Substitutions in a minibinder directed at an ArsR/SmtB family regulator

The target was a bacterial transcription factor of the ArsR/SmtB family of metalloregulators, and the binder was a 77-residue miniprotein.

Target sequence: MESKCCVNQENVDIVRDELYADHEIAEIADIFKILGDPTRMRIVAALQIRELCVGDLAALMEISQSGVSHQLRLLKQKRIVKSRREGKTMVYSLDDHHVVDIIKTTANHVRHEE

Starting binder sequence: SREARIRRRYAIAKAIDDETVKTQPEDAPKEIGQLAFELWYAIDYYQEAIEEDDDAAFDRVISLYQAYLDALAEYYQ

The predicted pose of the binder on its target:
């Protein structure tokens, strides 16, 4: 690179060496795309408060159980939610702490809190 | 063997899940949509405790898949 007036090559080299790999960038962006749907966000936010079954979520969301299950299938595939047996039913919860942290931080930003 | 049976059944359930996603019509009647939901739920239930080799749970997956296929055949008639 020979542009010497507007480019600081040292900065470029440092960032290049420390930047996420391309596949990591894509995976990170995909998570935010999945969370960027209001219906899916409402489900995830509800599960942050309590683990719930499909019936609970359908009642809360005021949509069909089929509609809820479609969203849960996607969220489970992306490892945002997990499921476990409880008797003859399935209950759903958030898969890990990182999703909880993302939502909390974003909610704080929306509310202009720290 | 027990392990081989469990592995086969897990693969069958996964194949059913994949096929249901592929074959569900976009504007399907509520019956087909409800069967697809119940089938997915049954598969999830079965697969989350695969080591239990739960015959009843697996039989329910097979039964729901048959009902789904019957409803699909009726829809395309």
């Amino acid at each position: 690179m020979e542009s010497k007036c507007c480019v600081n090559q040292e900065n470029v080299d440092i960032v290049r060496d420390e930047l996420y790999a391309d596949h990591e960038i894509a995976e990170i962006a995909d998570i935010f795309k999945i969370l960027g749907d209001p219906t899916r966000m409402r489900i995830v936010a509800a599960l942050q408060i309590r683990e719930l079954c499909v019936g609970d979520l359908a009642a809360l969301m005021e949509i069909s159980q089929s509609g809820v299950s479609h969203q849960l299938r996607l969220l489970k595939q992306k490892r945002i939610v997990k499921s476990r047996r409880e008797g003859k039913t399935m209950v759903y919860s958030l898969d890990d702490h990182h999703v909880v942290d993302i939502i909390k931080t974003t909610a704080n930003h929306v509310r202009h809190e720290e | 063997s027990r392990e081989a049976r469990i592995r086969r059944r897990y693969a069958i359930a996964k194949a059913i899940d994949d096929e249901t996603v592929k074959t569900q019509p976009e504007d399907a009647p509520k019956e087909i949509g409800q069967l697809a939901f119940e089938l997915w739920y049954a598969i999830d239930y079965y697969q989350e405790a695969i080591e239990e080799d739960d015959d009843a749970a697996f039989d329910r997956v097979i039964s729901l898949y048959q009902a789904y296929l019957d409803a699909l055949a009726e829809y395309y008639q």

The site on the target combined a helical face, including S69, R73 and K76, with adjoining strands that carried S83, R85, M90 and Y92. The starting binder met it mainly through its second helix, with further contacts from its first. All structures and effects described here were computed, and none was confirmed by experiment. Each variant was compared with the parent, meaning the best design up to that point.

A49G removed a methyl group from the binder's second helix, where the alanine rested against target R85. Carrying A49G, the predicted complex appeared more stable than that of the parent. The glycine only grazed R85, while binder E48 gained a contact with target S83. Glycine usually costs helix stability, but here the extra room may have let the helix settle against the target's strands. A49G was carried forward.

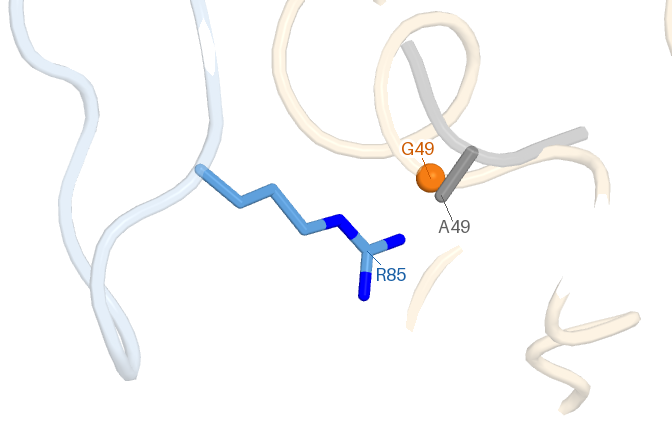
A49G beside target R85, with the old side chain in gray, the new one in orange and target residues in blue. Here and below, any dashes link polar atoms that lie close in one sampled model; the discussion ignores those that don't recur across predictions.

E48D shortened a binder glutamate that formed a salt bridge with target K76 and lay against S83 and M90. In predicted binding, the advantage went to the parent. The variant could not be placed reliably, so its contacts were unknown. Since aspartate keeps the charge, the loss probably reflected its shorter reach or its poorer fit to a helix.

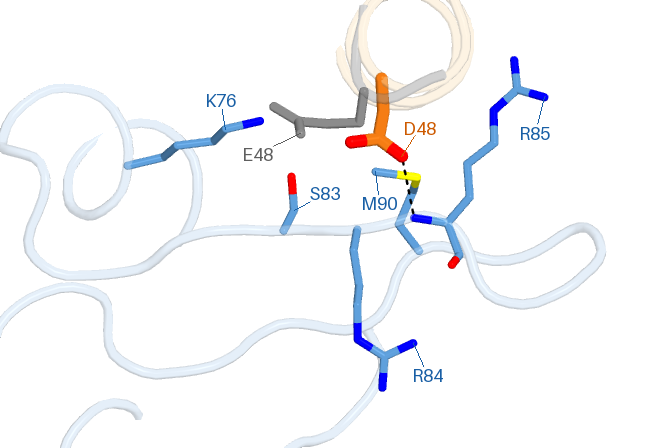
E48D with target K76, S83, R84, R85 and M90.

D44W replaced a second-helix aspartate that paired with target K76 and hydrogen-bonded to S83 and Y92. When it was introduced into the parent, predicted binding declined sharply. No dependable binding geometry emerged. A bulky, neutral indole cannot reproduce the interactions of a carboxylate and may also have crowded this polar spot.

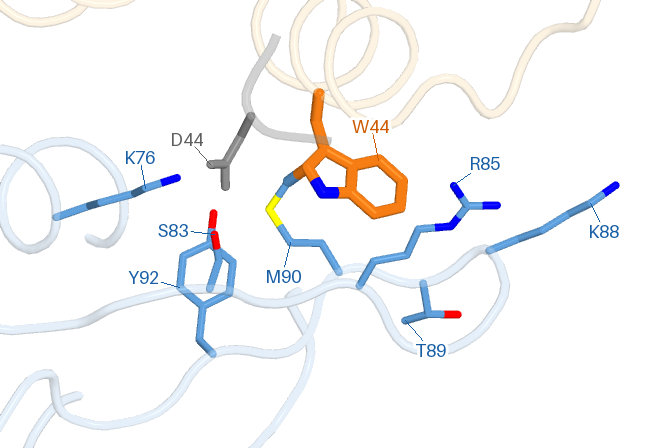
D44W with target K76, S83, M90, Y92 and neighboring residues.

V21D put a charge on the binder's first helix, where valine made only marginal contact with target R73 in the parent. The substitution likely left complex formation unaffected. The aspartate lay against R73 and formed a salt bridge with it, while binder Y41 lost a hydrogen bond to target T89. The new ion pair may have repaid little more than the cost of shedding water, and the parent was kept.

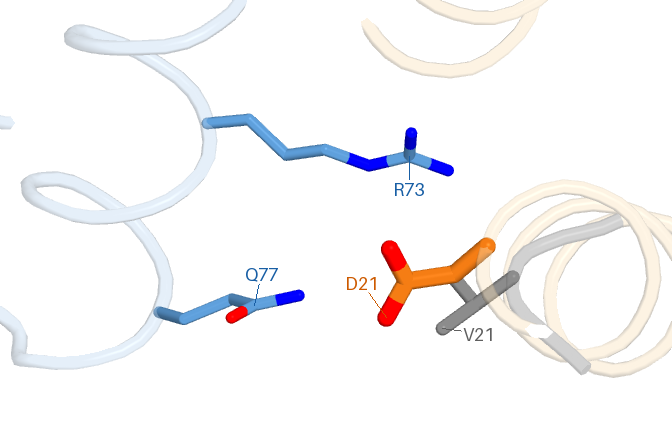
V21D with target R73 and Q77.

E52F exchanged a binder glutamate, salt-bridged to target R85, for an aromatic residue. The variant showed essentially unchanged predicted binding and was not adopted. The phenylalanine found no lasting contact with the target, and the bond from binder Y41 to target T89 was again absent. The salt bridge therefore seemed dispensable, as exposed ion pairs at the rim of an interface often are.

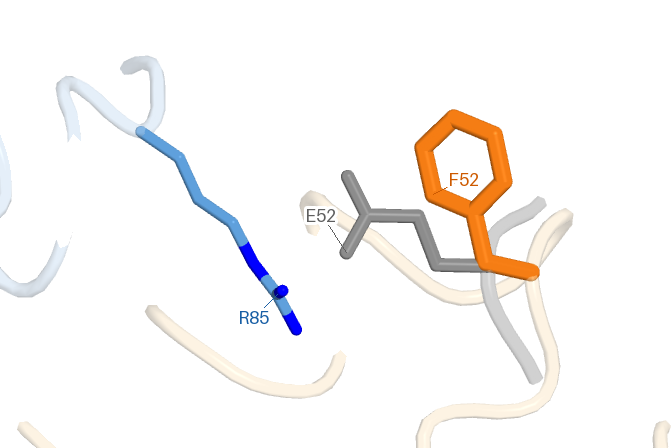
E52F with target R85.

D44S placed a small hydroxyl side chain where the binder's aspartate engaged target K76, S83 and Y92. With this substitution, the modelled complex appeared less stable than that of the parent, and the binder's placement was uncertain. Serine adds no bulk, so crowding alone could not explain the sensitivity of position 44. Loss of the carboxylate was the likelier common cause.

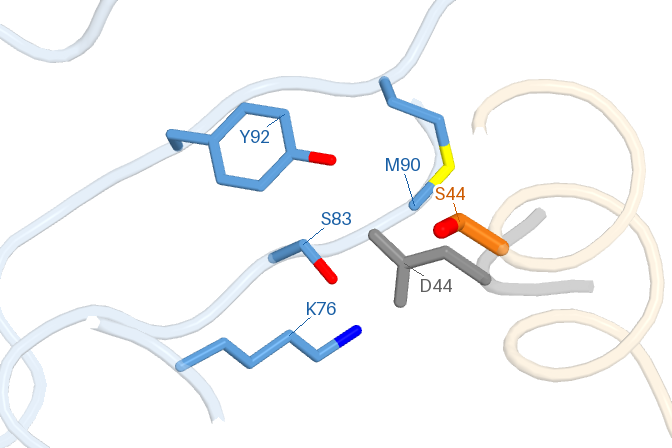
D44S with target K76, S83, M90 and Y92.

V21A trimmed the binder valine that sat at the fringe of target R73. Against the parent, predicted binding was a tie. Alanine brushed R73 just as lightly, suggesting that the valine had contributed little that could be lost. The parent was retained.

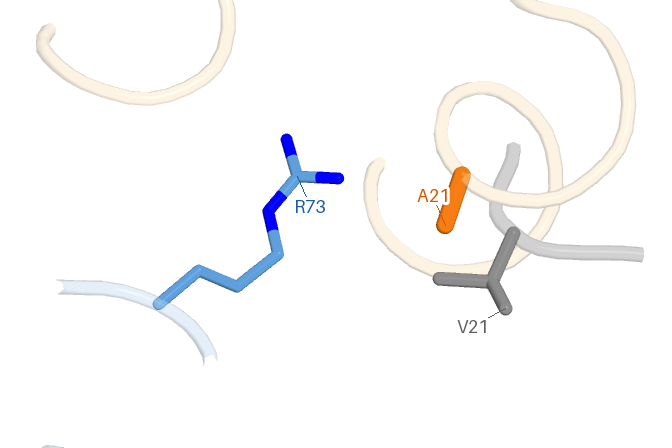
V21A with target R73.

Q24Y/Y45W changed two binder positions together. Q24, in a loop, had no persistent target contact. Y45, on the second helix, lay against target R85, K88 and M90, and hydrogen-bonded to R85 and to the backbone of G87. When the pair was introduced, predicted binding improved greatly. Y24 reached target H70, and W45 kept the contacts with R85, K88 and M90 and the bond from its own backbone to R85, though not the tyrosine's other hydrogen bonds.

Elsewhere, binder V21 gained target Q77, and binder W40 gained H70 and a backbone hydrogen bond to R73 while leaving L72 and Y92. Binder Y41 lost touch with target V54. Broader aromatic coverage of both the helical face and the strands plausibly accounted for the gain, although neither substitution was tested alone. Both were carried forward.

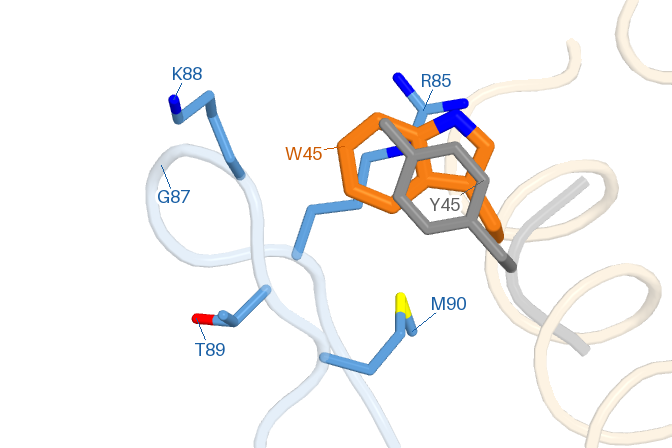
Y45W with target R85, G87, K88, T89 and M90.

Y24N/W45V replaced both of those binder aromatics, the tyrosine against target H70 and the tryptophan against R85, K88 and M90. The pair likely disfavored complex formation, and by a wide margin. The variant had no reliable bound arrangement. The result was consistent with a need for large rings at one or both positions, though valine's low helix propensity may also have played a part.

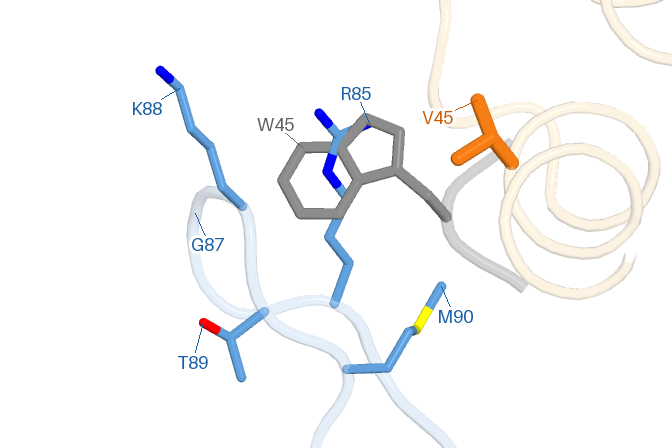
W45V with target R85, G87, K88, T89 and M90.

V21L lengthened the first-helix valine, which in the current parent touched target R73 and Q77. The variant showed improved predicted binding. Leucine kept both contacts and extended to target L74, while binder W40 lost its backbone hydrogen bond to R73. Aspartate and alanine had made no difference in an earlier parent, so the benefit probably came from a nonpolar side chain long enough to reach L74. V21L joined the parent.

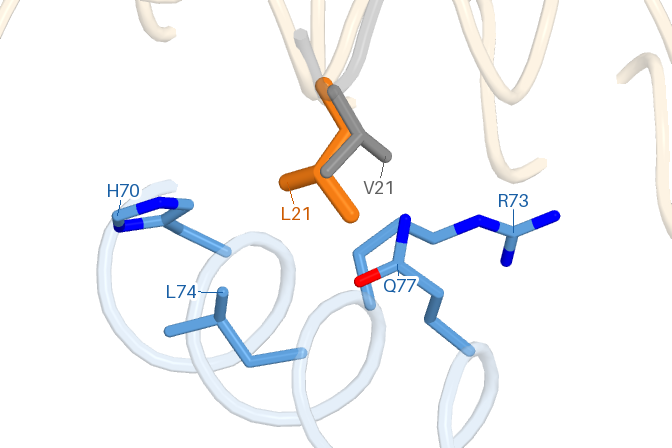
V21L with target H70, R73, L74 and Q77.

A28T/G49N altered a binder loop alanine that had no regular target contact, along with the glycine that skirted target R85. Carrying both, the predicted complex appeared far less stable than that of the parent. T28 stayed clear of the target. N49 pressed against R85 and hydrogen-bonded to it, but the backbone bond from binder W45 to R85 disappeared. A side chain at 49 may have disturbed the seating of R85, in keeping with the earlier preference for glycine over alanine, but an effect of A28T could not be excluded.

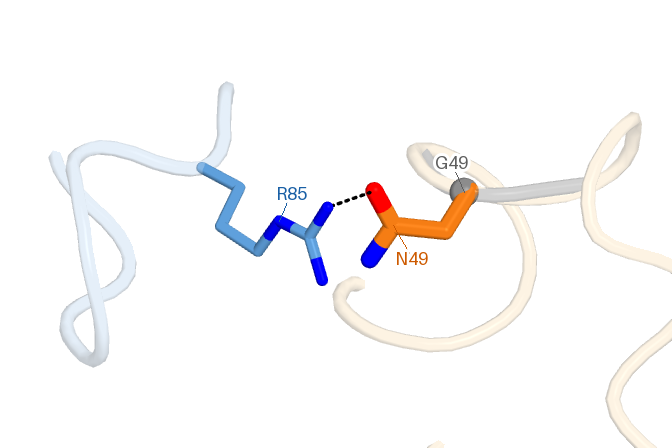
G49N with target R85.

F37M/Y46L replaced two aromatics on the binder's second helix. F37 covered target V54, Q65, S66 and S69, whereas Y46 was only just in reach of R85. The comparison of predicted binding favored the parent. M37 retained Q65, S66 and S69 but not V54, and L46 remained marginal. Binder Y41 traded its hydrogen bond to the target's M90 backbone for one to the K88 backbone and touched T89, while binder E48 moved from S83 and M90 to R85. Either the lost ring at 37 or this shift along the strands could have been responsible, and the two substitutions were not separated.

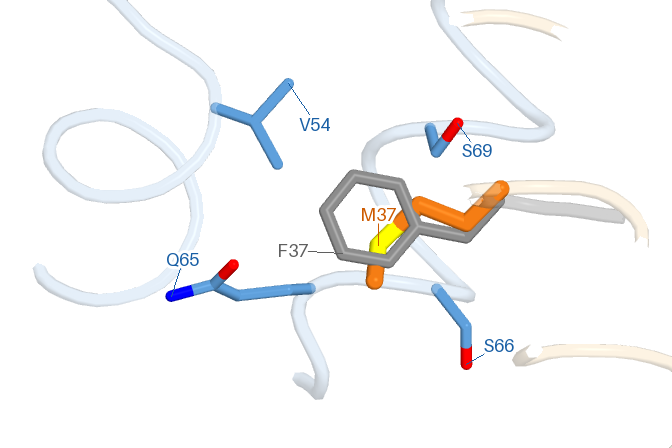
F37M with target V54, Q65, S66 and S69.

D44L put a nonpolar side chain of similar shape in place of the binder's aspartate, which by now bridged target R73 and K76, touched M90 and hydrogen-bonded to Y92. On its introduction, predicted binding fell steeply, and the binding mode was left unresolved. With large, small and similarly sized neutral residues all unfavorable, the position appeared to need a negative charge facing the target's basic residues.

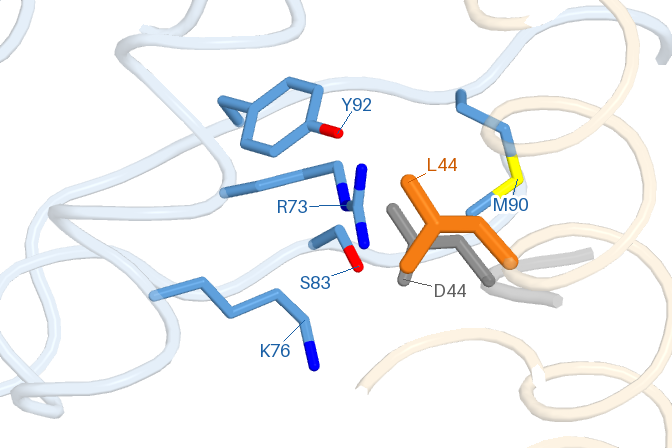
D44L with target R73, K76, S83, M90 and Y92.

W40F reduced the binder's second-helix tryptophan, which spanned target S69, H70 and R73, to a single ring. The substitution likely disfavored complex formation. Phenylalanine kept R73 and made a backbone hydrogen bond to it, but lost S69 and H70. The smaller ring apparently could not cover the same stretch of target helix.

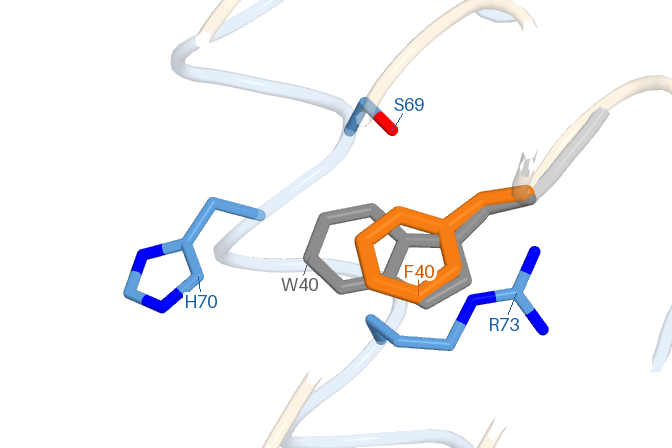
W40F with target S69, H70 and R73.

W40Y offered a phenol in place of the same indole over target S69, H70 and R73. The variant showed greatly reduced predicted binding. Like phenylalanine, tyrosine held only R73, with the same backbone hydrogen bond. The contacts did not explain why it fared worse than phenylalanine.

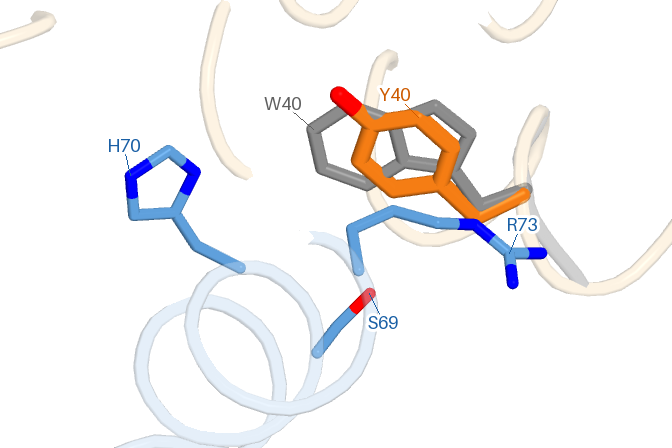
W40Y with target S69, H70 and R73.

W40S removed the ring system that lay across target S69, H70 and R73 altogether. The computed complex appeared less stable than that of the parent. Serine touched R73 alone. Every replacement at binder position 40 had thus given up S69 and H70, suggesting that the breadth of tryptophan mattered more than aromatic character as such.

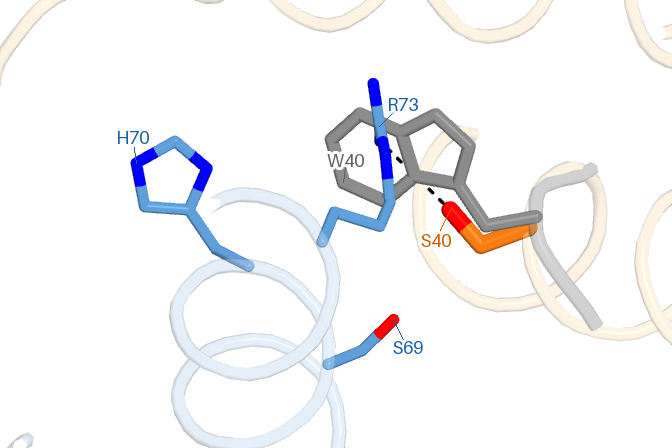
W40S with target S69, H70 and R73.

The best design overall carried V21L/Q24Y/Y45W/A49G. It was predicted to bind far better than the starting design, with a confidently modelled interface.

Final binder sequence: SREARIRRRYAIAKAIDDETLKTYPEDAPKEIGQLAFELWYAIDWYQEGIEEDDDAAFDRVISLYQAYLDALAEYYQ

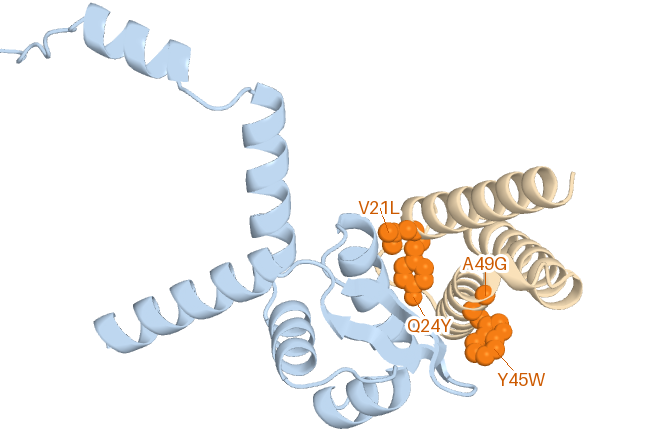
The final complex, with the target in pale blue, the binder in pale orange and side chains that differ from the start as orange spheres.

Overall, the predictions favored a binder with an acidic anchor flanked by broad nonpolar side chains. Aspartate at binder position 44 supplied the anchor against target R73, K76 and Y92, and tryptophan at 40 covered S69, H70 and R73. Leucine at 21 added contact with target L74. Tyrosine at 24, against target H70, and tryptophan at 45, against R85, K88 and M90, were favored as a pair. Glutamate was preferred to aspartate at 48, and glycine to alanine at 49. Binder D17 and Y41 also contacted the target but were never varied, and the support for F37 came only from a double substitution.

The predictions argued against neutral residues at 44, smaller residues at 40, removing the rings at 24 and 45 together, and probably added bulk at 49. Extra polar contacts were no guarantee of gain: adding a salt bridge at 21 or removing one at 52 left predicted binding about the same.